The target was a bacterial ABM domain-containing protein with the sequence: MPHILEMPCFKIKDGVSEADFLRAHEKFNREFMSKQKGYVSHSLIRNGAKWFDVAVWDSVASKQKAYIDIYKYDGIEEYMSFIDQEGTDDDIPLYTVVTTY

The starting binder was a nanobody (VHH), numbered sequentially along its chain: QVQLVESGGGLVQAGDSLRVSCAGSGFISDLPVKGWFRQAPGKEREFVASIIFDVMTNYADSVRGRFTISRDNAESMMYLQMNSLKPEDTAVYYCAAALNFFGRGLKPEKYDYWGQGTQVTVSS

Predicted structure:
């Protein structure tokens, strides 16, 4: 089955430290994302003020299970506290990974 | 099978309060993003309120200060408390849920699961 990719686009809040956000993102990956069944990879990328949280899963079902379970992760509010909700897209397409070299 | 079910709609007078409820079943009850939308006759479905996890809430300007969204995960319920109702609040109210927690949940396209709606009618 092909892997799937999602990449929410967002901005971080005005006045927050980029270094603090990067530490929170690393903690979120270390303590939650990387432990999920079907996790393949997690990359944080940017273009200027836009950030993209790129996640690859081995299946739609794995991604869905992770999102159901994220409600139980104690650190989720800390991570979300850096994100500018108004600068975040509501439409988050799901991509099929055709090839990786 | 219906996975989100609204209830509590009805006919009330302007100035009254009404609480509509949304029951979720299975994994849908635990999804991080829940929202309320409404659709009046001849109009497009519009955003009313959203709640992300237990703490992050958003409201349409037309209802801010009058409506309160909440959730009770132990009972698998989401609520919309509607105070100081106006005739322009008359609509079918829909609850919805989404898997992805990014964004404020303002657009219908974000939501993966929808209820069938409950009618709220506010007479003057």
């Amino acid at each position: 089955m092909p892997h799937i990719l999602e990449m929410p686009c967002f901005k971080i809040k005005d006045g927050v430290s980029e270094a603090d956000f990067l530490r929170a993102h690393e903690k979120f990956n270390r303590e939650f994302m990387s432990k999920q069944k079907g996790y393949v990879s997690h990359s944080l990328i940017r273009n200027g003020a836009k950030w993209f949280d790129v996640a690859v899963w081995d299946s739609v079902a794995s991604k869905q299970k992770a999102y159901i379970d994220i409600y139980k992760y104690d650190g989720i509010e800390e991570y979300m506290s850096f994100i500018d909700q108004e600068g975040t897209d509501d439409d988050i397409p799901l991509y099929t990974v055709v090839t990786t070299y | 099978q219906v996975q989100l079910v609204e209830s509590g709609g009805g006919l009330v007078q302007a100035g009254d309060s009404l609480r509509v409820s949304c029951a979720g079943s299975g994994f849908i009850s635990d999804l991080p993003v829940k929202g309320w939308f409404r659709q009046a006759p001849g109009k497009e479905r519009e955003f009313v309120a959203s709640i992300i996890f237990d703490v992050m809430t958003n409201y349409a300007d037309s209802v801010r200060g009058r409506f309160t969204i909440s959730r009770d995960n132990a009972e698998s319920m989401m609520y919309l408390q509607m105070n100081s109702l106006k005739p322009e609040d008359t609509a079918v109210y829909y609850c919805a849920a989404a898997l992805n927690f990014f964004g404020r949940g303002l657009k219908p396209e974000k939501y993966d699961y929808w209820g069938q709606g409950t009618q709220v009618t506010v007479s003057s």

Every structure and binding outcome described here was predicted by computation, and none was measured.

The first candidate carried the swap D54R in CDR2, where the binder's aspartate had only grazed target Y71. It was predicted to bind much more strongly than the starting design and became the baseline. R54 lay against target Y71 and E77, hydrogen-bonded to the Y71 backbone, and made a salt bridge and a backbone hydrogen bond with E77. Replacing a negative charge with a long, positive side chain beside this glutamate probably explained the gain.

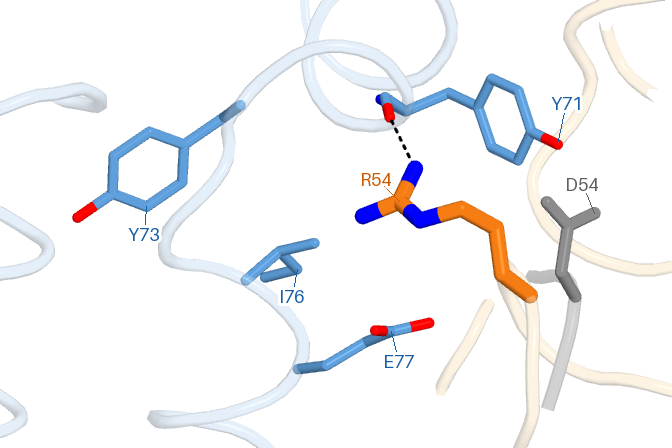
D54R beside target Y71 and E77, with the old side chain in gray, the new one in orange and target residues in blue. Here and below, any dashes link polar atoms that lie close in one sampled model; the text goes by what most predictions agree on, which may be fewer bonds.

The next candidate combined I52E in CDR2 with L99V and G103R in CDR3. I52 had brushed target E77, L99 had rested on Q64 and Y67, and G103 had made a backbone hydrogen bond to Q85. The swaps were predicted to destabilize the complex greatly. E52 hydrogen-bonded to target Q85 and R103 met D90, but the shorter V99 lost Q64, and binder F53 left target I70. Lost packing may have outweighed the new contacts.

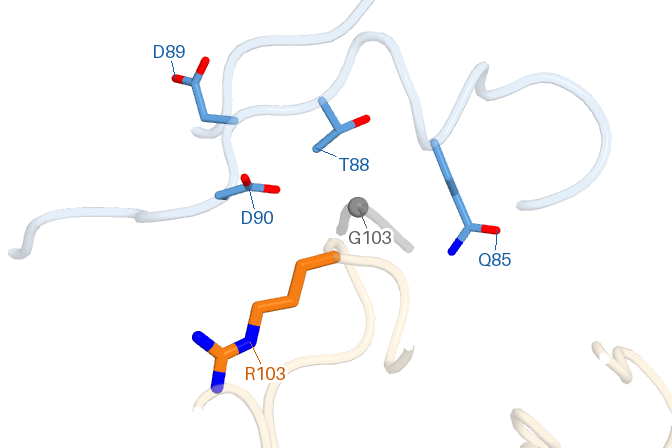
G103R near target Q85, T88, D89 and D90.

L99F and K110L changed two CDR3 residues, the first touching target Q64 and Y67 and the second forming a salt bridge with D90. Adding them was expected to tighten binding, and both joined R54 in the baseline. F99 extended its contacts along the target helix to I68, while L110 lay against D90 and D91. Wider nonpolar coverage plausibly made up for the lost salt bridge, although neither swap was tested alone.

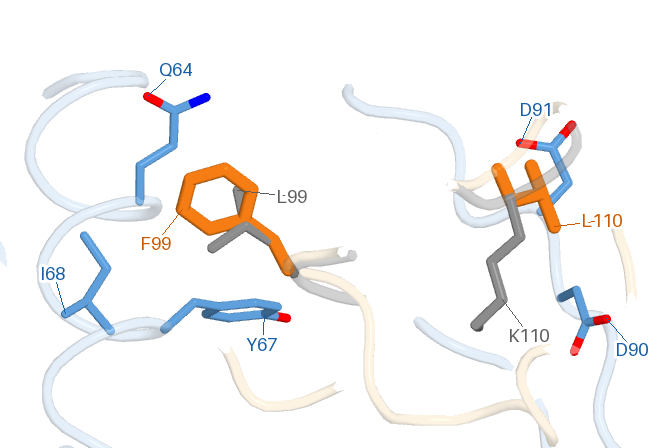
L99F and K110L with target Q64, Y67, I68, D90 and D91.

F53Y was paired with L110I. In CDR2, F53 had nestled among target I70, Y71, I76 and E77, while L110 had touched D90 and D91. The modelled interaction lost much strength against the baseline. Y53 hydrogen-bonded to the backbone of target Y67, but binder R54 and V55 lost their backbone hydrogen bonds to E77, and I110 scarcely reached D90. Accommodating the hydroxyl may have shifted CDR2, with poorer packing at position 110 as another possible cost.

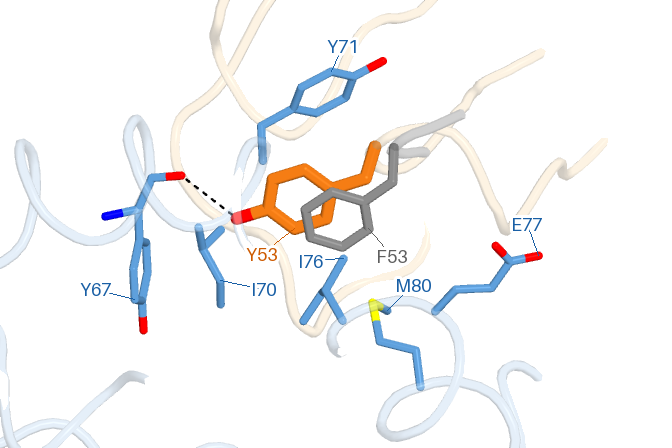
F53Y among target Y67, I70, Y71, I76, E77 and M80.

V55E was evaluated alone, at a CDR2 position that made a backbone hydrogen bond to target E77. This binder was predicted to bind about as strongly as the baseline, which was retained. E55 kept the bond while placing a like charge near E77. A contact that relied on the backbone could explain the tolerance.

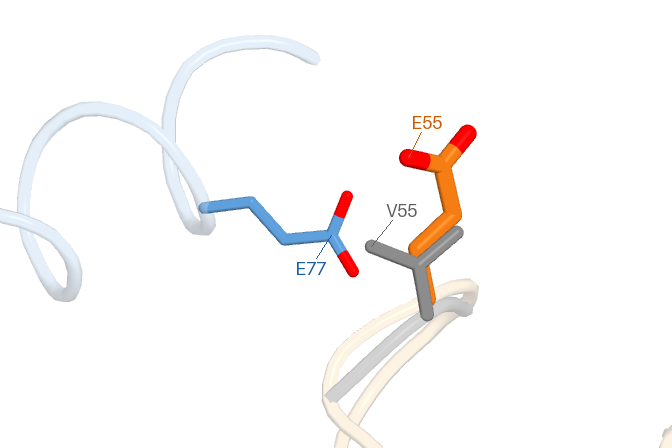
V55E beside target E77.

Another candidate joined R54E to R104L in CDR3. R54 had held target Y71 and E77, and R104 had lain along Q85 and E86. The computed outcome was a far less stable complex. L104 kept both neighbours, whereas E54 lost the salt bridge and hydrogen bonds and only skimmed target Y71. The charge reversal was the likelier cause, consistent with the earlier preference for arginine over aspartate.

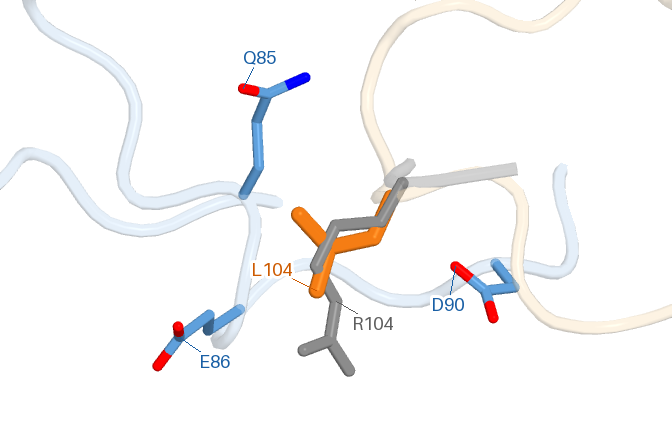
R104L near target Q85, E86 and D90.

F101Y and F102S replaced adjacent CDR3 rings. F101 had contacted target Y67, I70 and M80, and F102 had contacted P8, I83 and I92. Adding these swaps was expected to weaken binding. Y101 preserved its partners, but the small, polar S102 made only glancing contacts, suggesting that a hydrophobic patch on the target had been left poorly covered.

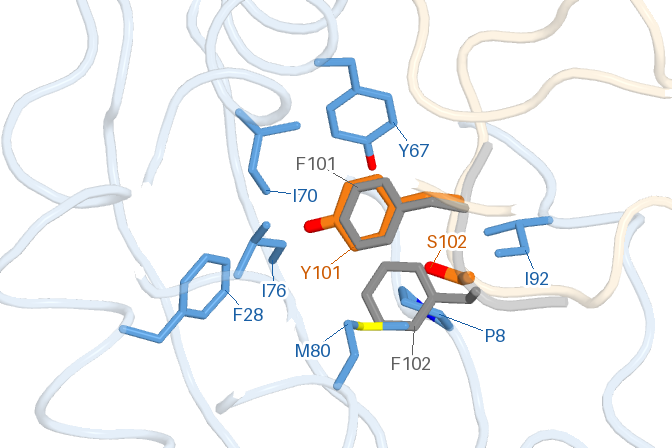
F101Y and F102S with target P8, Y67, I70, M80 and I92.

F53M and N100V altered the CDR2 ring against target I70, Y71, I76 and E77 and the CDR3 asparagine against I92. The predicted interaction lost strength relative to the baseline. M53 traded target E77 for M80, V100 only brushed Y67, and binder R54 and V55 again lost their backbone bonds to E77. Either a disturbed CDR2 or the lost I92 contact could have contributed.

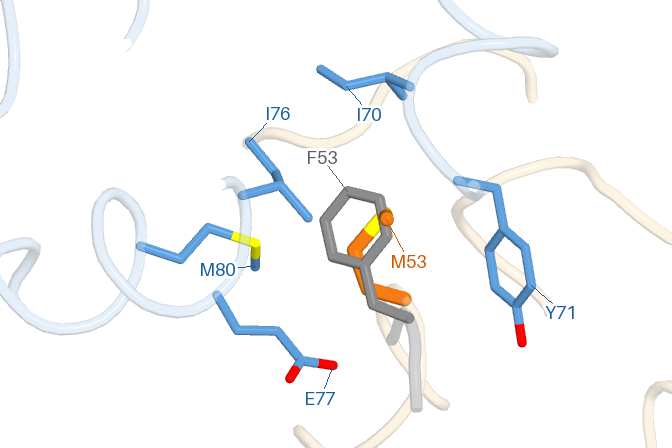
F53M among target I70, Y71, I76, E77 and M80.

V55H, N100Q and G105R were evaluated together. V55 had made its backbone bond to target E77, N100 had touched I92, and G105 in CDR3 had no lasting partner. This binder was predicted to bind more strongly than the baseline, and all three swaps were carried forward. H55 added packing and a further hydrogen bond to target E77, Q100 reached E6 with a hydrogen bond, and R105 formed a salt bridge with D90 and bonded to its backbone. Longer hydrogen-bond donors appeared to suit these acidic sites, though their separate contributions were unresolved.

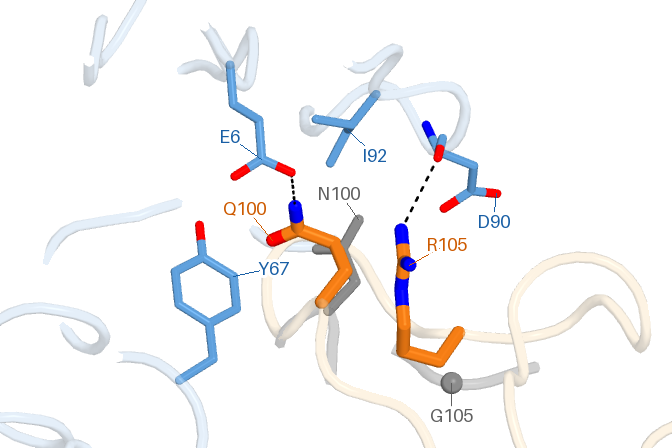
N100Q and G105R with target E6, Y67, D90 and I92.

H55N, G103P and L110I followed. H55 had been bonded to target E77, G103 had lightly touched Q85, T88 and D90, and L110 had rested on D90. The combination destabilized the modelled complex. P103 settled against target T88, but N55 and I110 made only faint contacts, and binder R105 lost its salt bridge. A looser hold around target E77 and D90 may have been responsible.

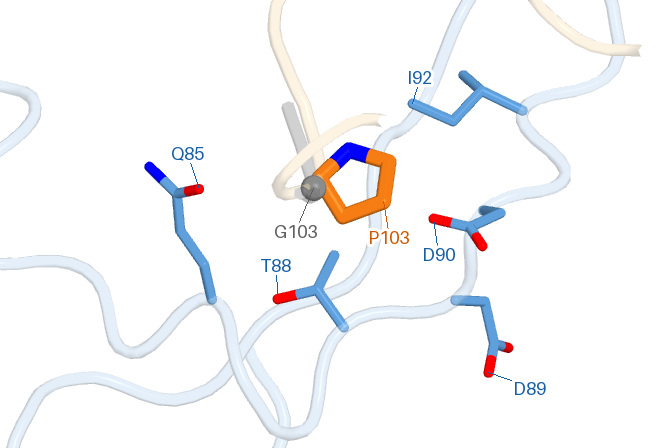
G103P near target Q85, T88 and D90.

F102I replaced the ring that now touched target P8, F10, M80, I83 and T88. The swap was expected to make little difference to binding and was not adopted. I102 kept only P8 and M80, while binder R104 and R105 gained backbone hydrogen bonds to target D89. Alongside the serine candidate, this suggested that position 102 needed hydrophobic bulk more than an aromatic ring.

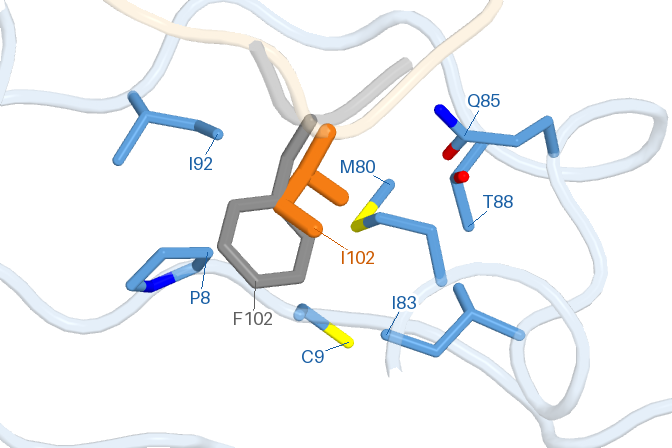
F102I among target P8, M80, I83 and T88.

P32L in CDR1 was combined with F101T and L110T. P32 had touched target Y67, F101 had covered Y67, I70 and M80, and L110 had met D90. The predicted interaction fell far below the baseline in strength. L32 moved to target I70 and Y71 and T110 kept D90, but T101 retained only a trace of contact with M80. Removing the ring from this hydrophobic surface was a plausible cause, although the swap was not isolated.

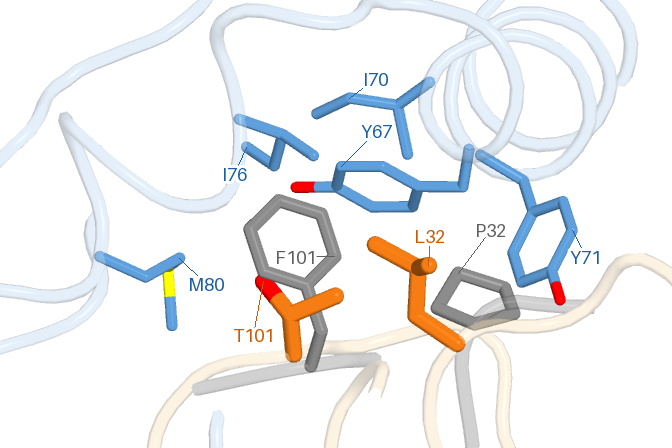
P32L and F101T with target Y67, I70, Y71 and M80.

R105H was evaluated next, replacing the arginine that engaged both the charge and the backbone of target D90. This binder was computed to bind about as strongly as the baseline, which stayed in place. H105 had no persistent contact with the target. The arginine's bonds therefore seemed dispensable, perhaps because water competed for the same polar groups.

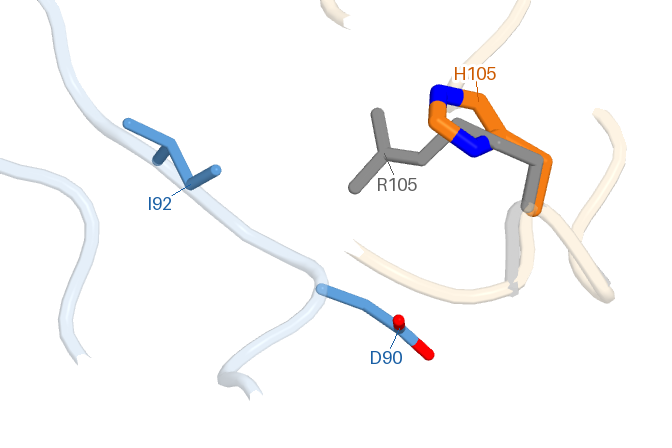
R105H near target D90 and I92.

F99L and G103V changed the ring against target Q64, Y67 and I68 and the glycine skimming Q85, T88 and D90. The predicted outcome was a less stable complex. V103 contacted target T88, D89 and I92, but L99 no longer reached I68. This fitted a benefit from phenylalanine at position 99, though losing glycine's backbone freedom might also have mattered.

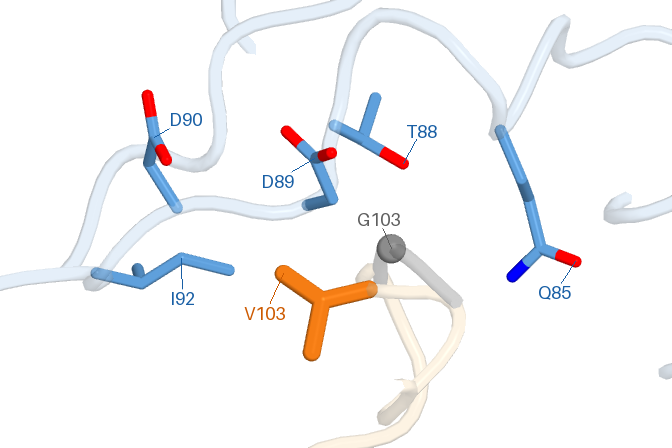
G103V near target T88, D89, D90 and I92.

D30L and P32L in CDR1 were tried with R104M. D30 had formed a salt bridge with target K72, P32 had touched Y67, and R104 had lain along Q85 and paired with the charge of E86. Adding the swaps was expected to make binding weaker. L30 met target I68 and Y71, L32 met I70 and Y71, and M104 kept its packing and added a backbone bond to D90. Both salt bridges disappeared, however, and binder F53 and R54 lost contacts, suggesting that the leucines might have crowded CDR2.

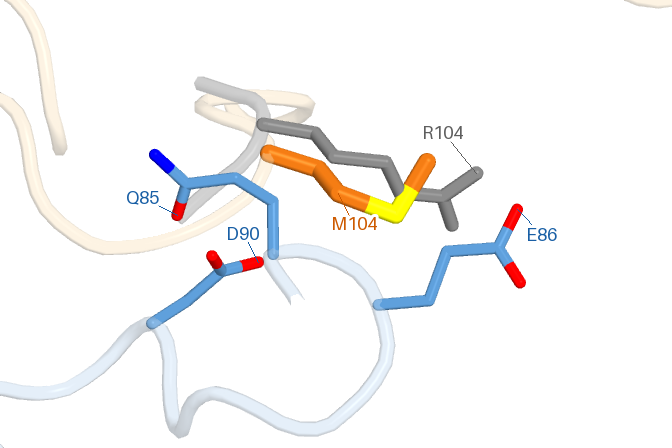
R104M beside target Q85, E86 and D90.

F27W, F102Y and R104P altered the CDR1 contact with target I68, the ring on the P8 and M80 patch, and the arginine along Q85 and E86. The modelled interaction roughly kept the strength of the baseline, and the swaps were not retained. W27 stayed on target I68, Y102 added hydrogen bonds to target D53 and Y79, and P104 shifted to D90. The new bonds may have been offset by lost contacts or the cost of burying a hydroxyl.

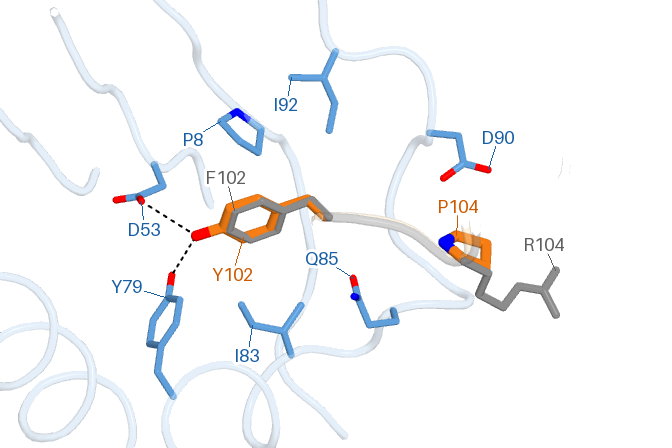
F102Y and R104P with target P8, D53, Y79, Q85 and D90.

R104L was then evaluated alone, removing the arginine that touched target Q85 and formed a salt bridge with E86. This binder was predicted to bind about as strongly as the baseline, which was kept. L104 still lay against both residues, so the charge appeared unnecessary. That pointed further to R54E as the cause of the earlier paired loss, albeit in a different background.

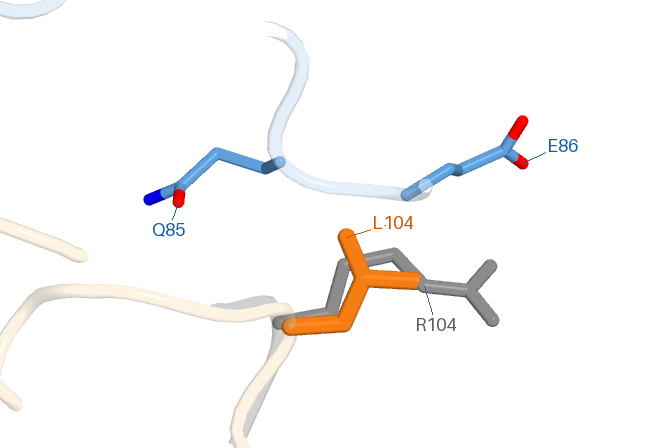
R104L beside target Q85 and E86.

L31Y and P32I in CDR1 were combined with R105E. L31 had grazed target I68 and Y71, P32 had rested on Y67, and R105 had bonded to D90. The swaps were predicted to destabilize the complex greatly. I32 touched target Y67 and I70, Y31 found no stable partner, and E105 left D90 and only brushed Q85. Binder F27 and Q100 also lost their contacts with target I68 and E6, respectively. Repulsion from the acidic loop or a rearranged CDR1 could have explained the loss.

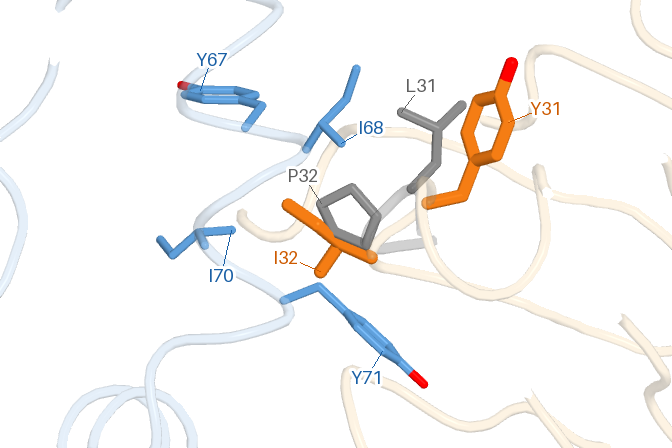
P32I and L31Y with target Y67, I68, I70 and Y71.

The best design overall carried D54R, V55H, L99F, N100Q, G105R and K110L, and was predicted to bind much more strongly than the start, with a confidently modelled interface. Its sequence was: QVQLVESGGGLVQAGDSLRVSCAGSGFISDLPVKGWFRQAPGKEREFVASIIFRHMTNYADSVRGRFTISRDNAESMMYLQMNSLKPEDTAVYYCAAAFQFFGRRLKPELYDYWGQGTQVTVSS

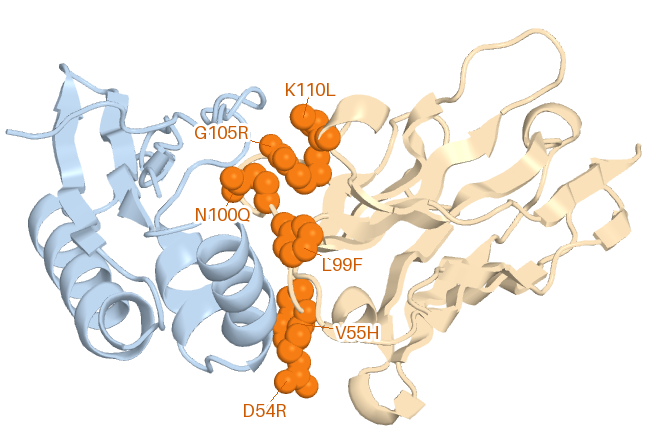
The whole final complex, with the target in pale blue, the binder in pale orange and side chains that differ from the start as orange spheres.

The predictions favored a binder that covered the target's hydrophobic helical surface and offered hydrogen-bond donors to the acidic residues around it. The clearest preference was for arginine at binder position 54, beside target Y71 and E77. Phenylalanines at binder positions 53, 99 and 101 covered target Y67, I68, I70, Y71, I76 and M80, while position 102 suited a bulky hydrophobic side chain near target P8. Binder H55, Q100 and R105 were favored as a group, as was L110 together with F99, but positions 55, 104 and 105 each tolerated a single swap, and the salt bridges at 104 and 105 were dispensable.

The predictions disfavored an acidic residue at binder position 54. With less certainty, because the swaps came in combinations, they also disfavored small polar residues at 101 or 102, glutamate at 105, and replacement of binder P32, F53, G103 or L110.